# Binder design against a phosphate ABC transporter substrate-binding protein

A phenylalanine sits beside two isoleucines on a helix of the target, the phosphate ABC transporter substrate-binding protein of Aliikangiella marina. A 78-residue minibinder was modelled against this site. All structures and outcomes here were computed, not measured, and may be mistaken.

Target sequence: MLAATNVFAESVVIVNPMNDSKLDKETIAKMFLGKTKYFSNGDKVVAISPKEKGATKQAFNEVVLDKSSSQLNAYWSKIIFTGKGRPPKEYDSDDEVKQQVASNGNVIGIIDAKSVDNTVKVVLRF

Starting binder: SGEDEEADDDDDDVKMSPARRKKFNKLKREAKREFEEIMRRQGENQEEEMSAAERESKEFKFLVKKYEEYRKKMAAQQ

A model of the two together, with the target as the first chain:
Amino acid sequence: MLAATNVFAESVVIVNPMNDSKLDKETIAKMFLGKTKYFSNGDKVVAISPKEKGATKQAFNEVVLDKSSSQLNAYWSKIIFTGKGRPPKEYDSDDEVKQQVASNGNVIGIIDAKSVDNTVKVVLRF
Amino acid sequence: SGEDEEADDDDDDVKMSPARRKKFNKLKREAKREFEEIMRRQGENQEEEMSAAERESKEFKFLVKKYEEYRKKMAAQQ
Repeated sequence: MLAATNVFAESVVIVNPMNDSKLDKETIAKMFLGKTKYFSNGDKVVAISPKEKGATKQAFNEVVLDKSSSQLNAYWSKIIFTGKGRPPKEYDSDDEVKQQVASNGNVIGIIDAKSVDNTVKVVLRF
Repeated sequence: SGEDEEADDDDDDVKMSPARRKKFNKLKREAKREFEEIMRRQGENQEEEMSAAERESKEFKFLVKKYEEYRKKMAAQQ
């Protein structure tokens, strides 16, 4: 049986448990790139991420964004220079990311799957 | 086959006039030169080598600082 690969995703995208938005991989990617600015309920998206050195962030960039660090740096350079946005704020730990997501209905974050608890809702496994 | 193209114009949200694009490219080039000089001086005084990934991250944060300083300068000229 090969079900273990689909069940054992190493990382997850999380939102507040009260956030009922239907999100697919493409929409999530756009949110983290600042291209989609609102959830379906009209709340403004605040995307946050772990530190750039973390395995979770590296996996997200490769699997969900399909972009190298170089490509992302080039993209964000243009966005920042034109004043059209900023990259997701970085947090030092999955606990900090979870606290922000659990406390704020419009925050979307990324953590290791092992860090998931009932204070947050998983919307994508990767 | 590699899909690591570095084209900057694949998104509508990032459109720039030709004049703004030239300014962006100039600022980026100048900031990269300045960063390389800083790293060279640190290499002369420090024997610790950083990984390529660490260097790329530091360079990006330096560039972001320069882009934000530029935007603040332009806003202050109004």

The binder met the target's Phe81 and its neighbours with a loop and two helices. Each trial made substitutions in the parent sequence, meaning the best binder so far.

## Trial 1

Lys61Asp and Tyr70Leu changed helix 2, where the lysine formed a salt bridge with target Glu90 and the tyrosine lay against target Phe81. Predicted recognition of the target was much poorer. No reliable complex emerged. Charge repulsion or the lost ring could have been responsible.

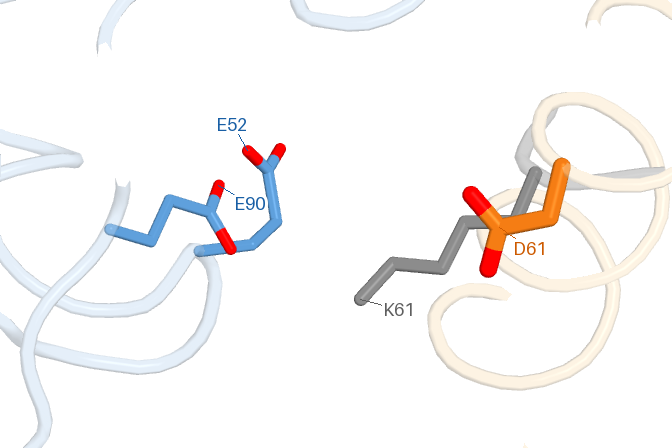
Lys61Asp near target Glu52 and Glu90, with the old side chain gray, the new one orange and target residues blue. Each close-up shows one of several predicted models, with close polar atoms joined by dashes; the text follows the consensus of the predictions, so the two can differ.

## Trial 2

Tyr70Phe alone removed the hydroxyl from the ring touching target Phe81. Computed binding strength was lower than the parent's. The contact survived, so the hydroxyl may have helped in some less direct way.

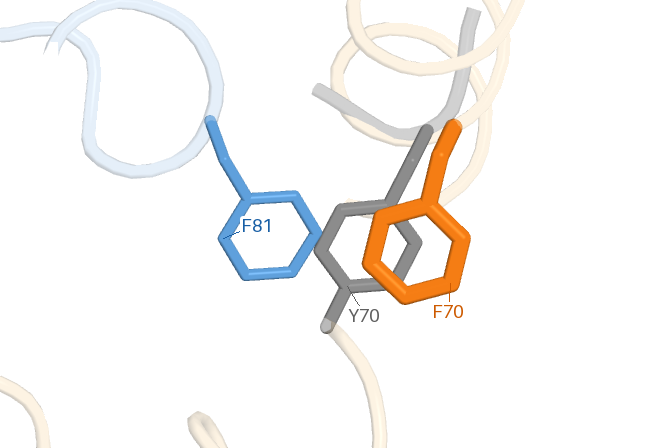
Tyr70Phe beside target Phe81.

## Trial 3

Arg20Ala shortened a helix 1 residue resting on target Thr82, and Ser57Arg lengthened a helix 2 residue touching target Glu52. Predicted affinity rose above the parent's, and both substitutions were carried forward. Ala20 only grazed Phe81, while Arg57 formed a salt bridge with Glu52 and binder Lys61 lost its bridge to Glu90. The new charge pair plausibly helped, but neither substitution was tested alone.

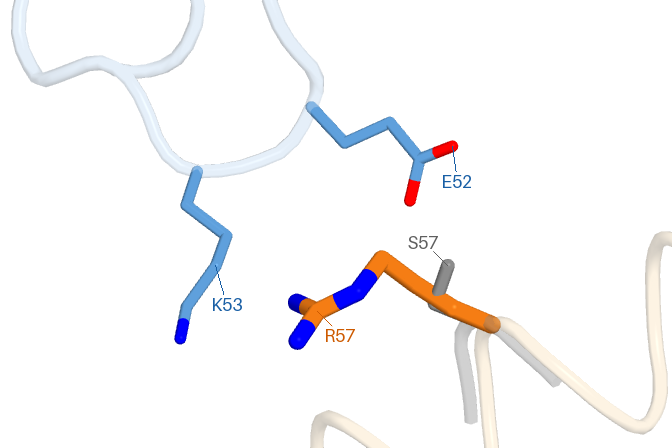
Ser57Arg with target Glu52 and Lys53.

## Trial 4

Val64Thr and Tyr70Leu replaced helix 2 residues that contacted target Ile80 and Phe81, respectively. The variant was modelled as a far worse binder than the parent. It docked differently, with Leu70 still on Phe81 but Thr64 just brushing target Lys78 and Thr82. A hydroxyl may have suited the nonpolar Ile80 poorly, though the leucine could also have been at fault.

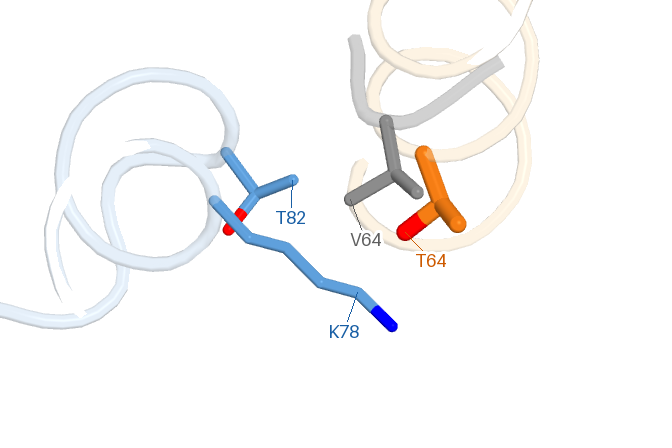
Val64Thr with target Lys78 and Thr82, the old binder laid onto the new pose.

## Trial 5

Met16Gln altered a loop residue spanning target Lys78, Phe81 and Thr82, while Val64Thr altered the partner of target Ile80. One would expect this variant to bind much more weakly than the parent. It could not be placed with confidence, perhaps because both substitutions made nonpolar contacts polar.

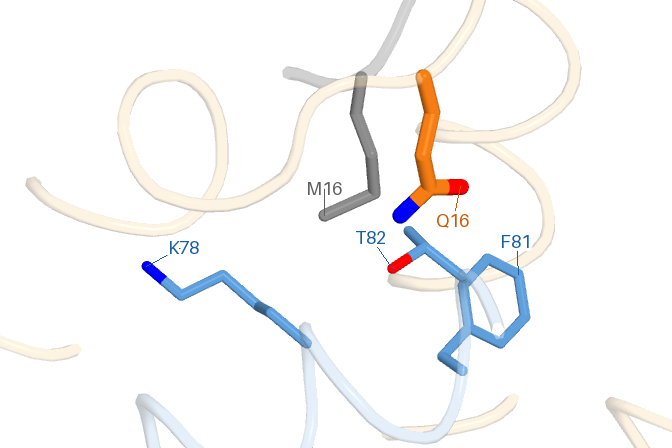
Met16Gln with target Lys78, Phe81 and Thr82, the variant laid onto the earlier design's pose.

## Trial 6

Asp9Glu lengthened a loop residue that grazed target Lys78. Predicted recognition was essentially intact, and the parent was kept. Glu9 offered the same charge and an equally marginal contact, which probably explained the similarity.

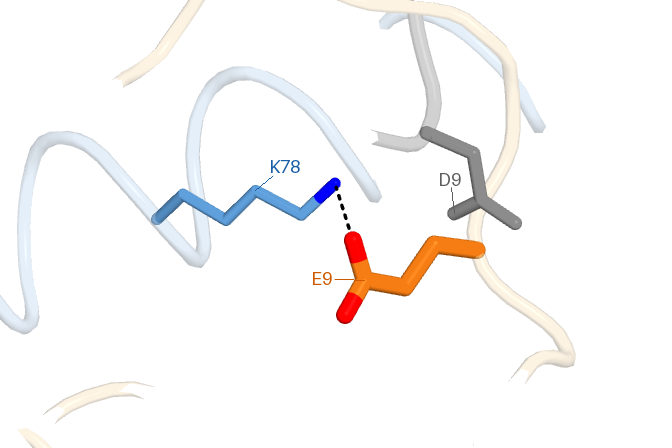
Asp9Glu near target Lys78, the old binder laid onto the new pose.

## Trial 7

Phe60Val and Tyr70Val removed helix 2 rings that lay against target Asn73 and Trp76, and against target Phe81, respectively. Modelled binding strength fell far below the parent's. No dependable pose was found. Valine presumably could not fill the space of a ring at one or both positions.

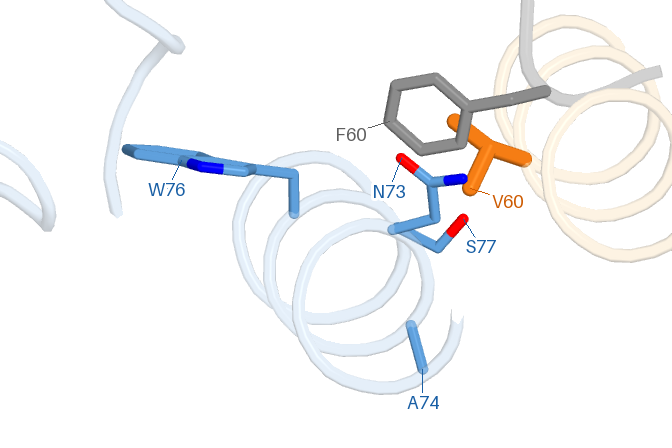
Phe60Val with target Asn73, Trp76 and Ser77.

## Trial 8

Ala20Phe enlarged a helix 1 residue that scarcely reached target Phe81. Predicted affinity sank below the parent's. Yet Phe20 contacted both Phe81 and Thr82, and binder Lys61 regained target Glu90. The contacts did not explain the loss, although bulk may simply have been unhelpful here.

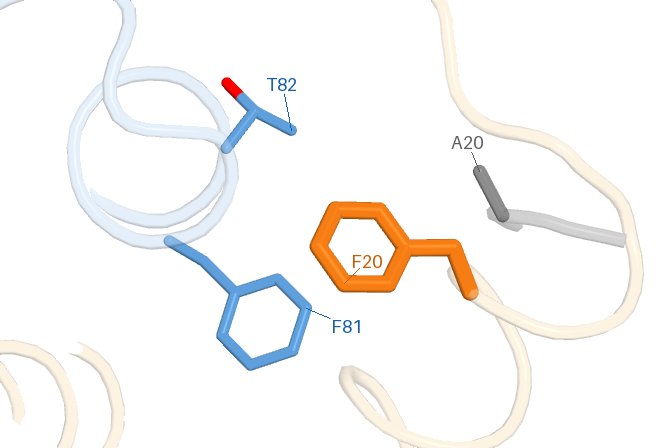
Ala20Phe beside target Phe81 and Thr82.

## Trial 9

Lys61Ala trimmed a helix 2 residue that had no steady target contact in this parent. The variant was computed to be about as good a binder, and was not adopted. Ala61 likewise held no contact, while binder Asp11 gained a salt bridge with target Lys78. The lysine appeared dispensable in this setting.

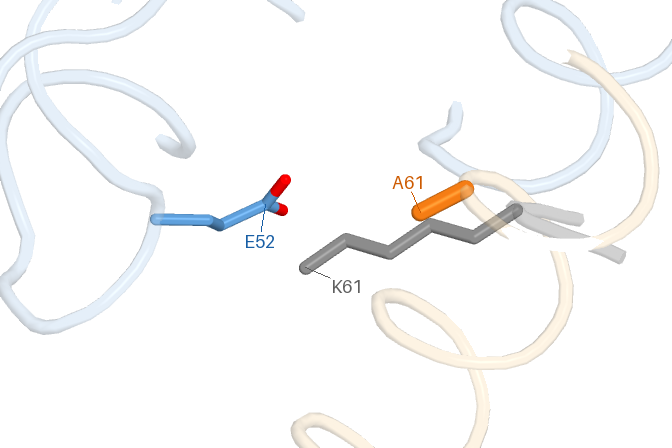
Lys61Ala near target Glu52.

## Trial 10

Asp12Gly removed a loop side chain with no lasting hold on the target. One would expect the variant to bind about as tightly as the parent, which was retained. Gly12 also stayed clear of the target, so there was probably little to lose.

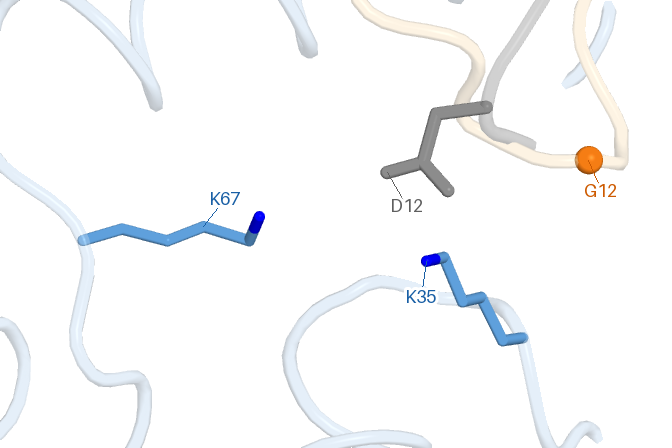
Asp12Gly with target Lys35 and Lys67.

## Trial 11

Phe24Trp enlarged the helix 1 ring nestled against target Ser77, Lys78 and Phe81. Predicted recognition was much poorer. Trp24 kept Lys78 and Phe81 but lost Ser77, and binder Met16 lost Phe81. The larger indole probably disturbed a closely fitted cluster.

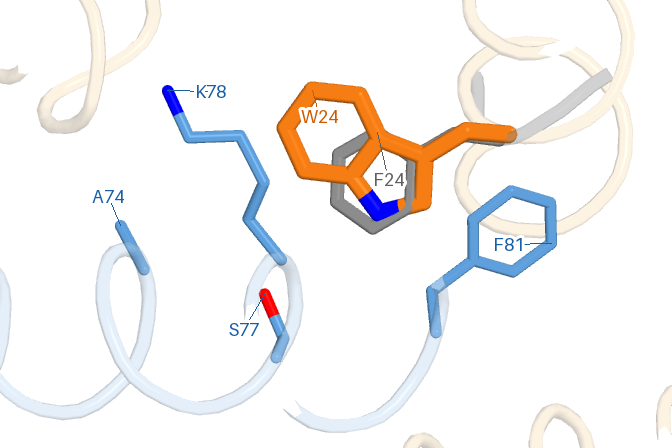
Phe24Trp among target Ser77, Lys78 and Phe81.

## Trial 12

Val14Asp put a charge in the loop where valine touched target Lys78 and Ile79, and Phe24Leu removed the ring facing target Ser77, Lys78 and Phe81. Computed binding strength was far lower than the parent's. The model settled on no trustworthy arrangement. Either a carboxylate beside Ile79 or poorer filling by leucine could have been the cause.

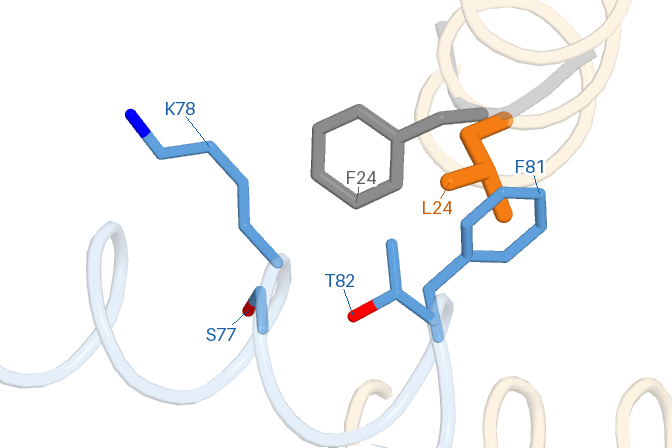
Phe24Leu with target Ser77, Lys78 and Phe81, the variant laid onto the earlier design's pose.

## Trial 13

Asp12Tyr changed a loop residue without a steady partner, and Phe24Glu made the residue facing target Ser77, Lys78 and Phe81 acidic. Predicted affinity dropped far below the parent's. Glu24 kept only Phe81, whereas Tyr12 reached target Lys35, Tyr75 and Ile79. Binder Val14 also gained target Lys84, and binder Lys23 gained Phe81. These additions may have been unable to offset a charge in the nonpolar cluster, though the pair was not separated.

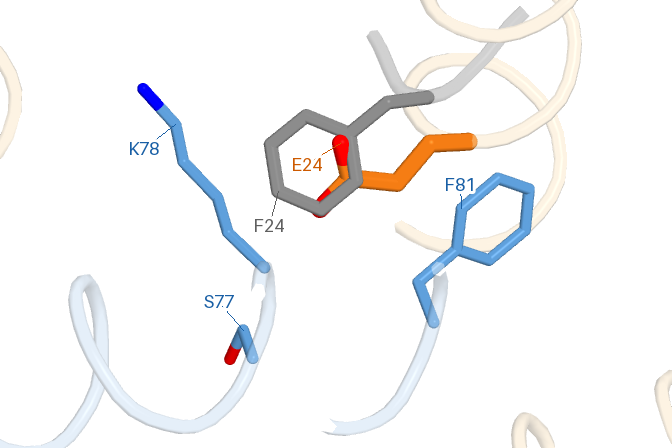
Phe24Glu with target Ser77, Lys78 and Phe81.

## Trial 14

Asp8Arg replaced a loop residue whose backbone hydrogen-bonded to target Lys78, and Arg71Tyr replaced a helix 2 residue lying along target Phe81, Thr82 and Gly83. The variant was predicted to be a worse binder than the parent. Arg8 had no steady contact, and Tyr71 kept only Thr82. Repulsion from Lys78 or the loss of arginine's flexible reach at position 71 might have explained this.

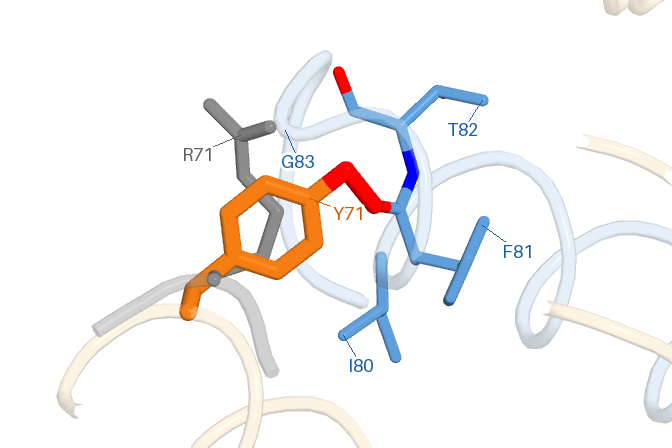
Arg71Tyr with target Phe81, Thr82 and Gly83.

## Trial 15

Asp10Glu lengthened a loop residue that brushed target Lys78, and Val64Leu enlarged the helix 2 partner of target Ile80. One would expect much weaker binding than with the parent. Both contacts persisted, and binder Lys23 gained target Phe81. Crowding by leucine was conceivable, but the contacts revealed no cause.

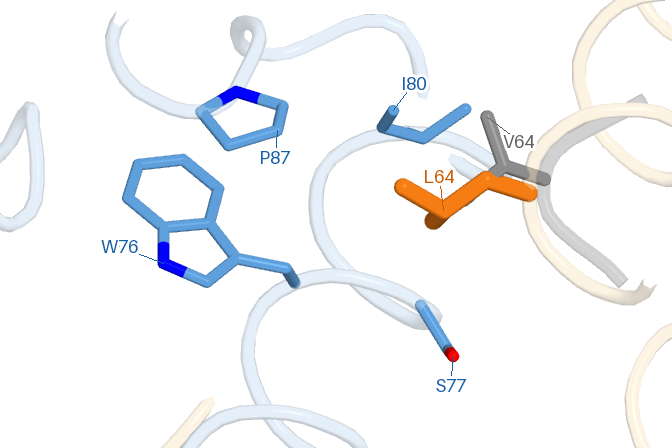
Val64Leu with target Trp76, Ser77 and Ile80.

## Trial 16

Phe60Ala and Arg71Gly stripped helix 2 of its ring against target Asn73 and Trp76 and its long side chain along target Phe81, Thr82 and Gly83. Modelled recognition was much poorer. No credible complex resulted. Lost packing may have been to blame, and glycine also tends to destabilize helices.

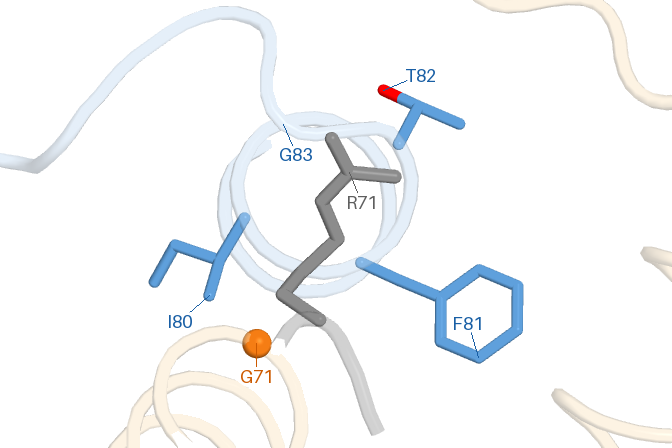
Arg71Gly with target Phe81, Thr82 and Gly83.

## Trial 17

Tyr67Ile exchanged a helix 2 ring touching target Ser77 and Phe81 for a branched aliphatic side chain. Predicted binding strength was higher than the parent's, and the substitution was carried forward. Ile67 kept both contacts and added target Ile80. Binder Lys61 regained target Glu90, while binder Arg71 lost target Gly83. The compact isoleucine probably fitted this nonpolar patch better.

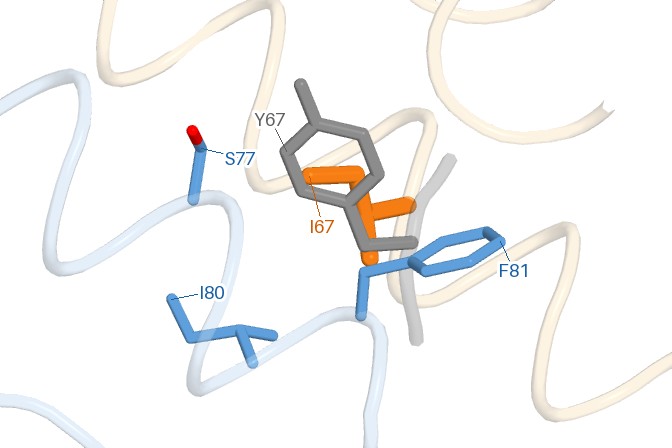
Tyr67Ile against target Ser77, Ile80 and Phe81.

## Trial 18

Glu6Ala and Asp10Thr removed loop charges that had no steady target partners. Computed affinity stayed about level with the parent's, and neither was kept. The new residues also lacked contacts, and binder Lys61 lost target Glu90, again suggesting that this bridge mattered little.

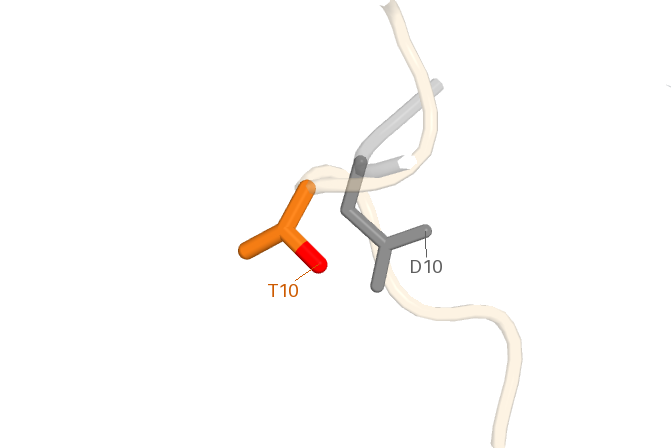
Asp10Thr, with no target residue close enough to be drawn.

## What the predictions favor

The best design came from trial 17 and carried Arg20Ala, Ser57Arg and Tyr67Ile. Its interface was confidently modelled, and it was predicted to bind far better than the starting design.

Final binder: SGEDEEADDDDDDVKMSPAARKKFNKLKREAKREFEEIMRRQGENQEEEMSAAERERKEFKFLVKKIEEYRKKMAAQQ

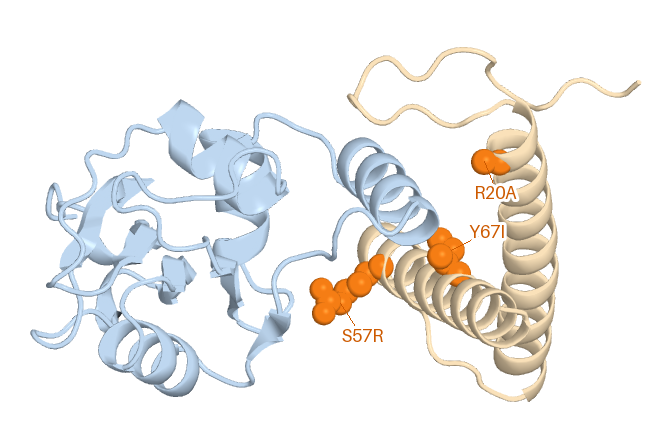
The final complex, with the target pale blue, the binder pale orange and side chains that differ from the start as orange spheres.

The predictions favored a closely fitted, largely nonpolar surface around target Phe81, supplied by binder Met16, Phe24, Leu27, Ile67 and Tyr70 and flanked by Lys23 and Arg71. Single substitutions gave the clearest preferences in the binder: phenylalanine over tryptophan at 24, isoleucine over tyrosine at 67, tyrosine over phenylalanine at 70, and alanine over phenylalanine at 20. Binder Val14 against target Ile79, Phe60 against Trp76 and Val64 against Ile80 also seemed worth keeping, although they were changed only in pairs.

Around the edge, binder Asp9, Asp13, Lys61 and Glu68 paired with target Lys78, Lys35, Glu90 and Arg86, respectively, and binder Glu56 hydrogen-bonded to target Ser69. Several such bridges came and went, and the one from Arg57 was not evident in the final model. The acidic loop tolerated several mild changes. The predictions argued against adding polarity or charge to the nonpolar cluster, enlarging residues that already fitted, and cutting back binder Phe60, Tyr70 or Arg71.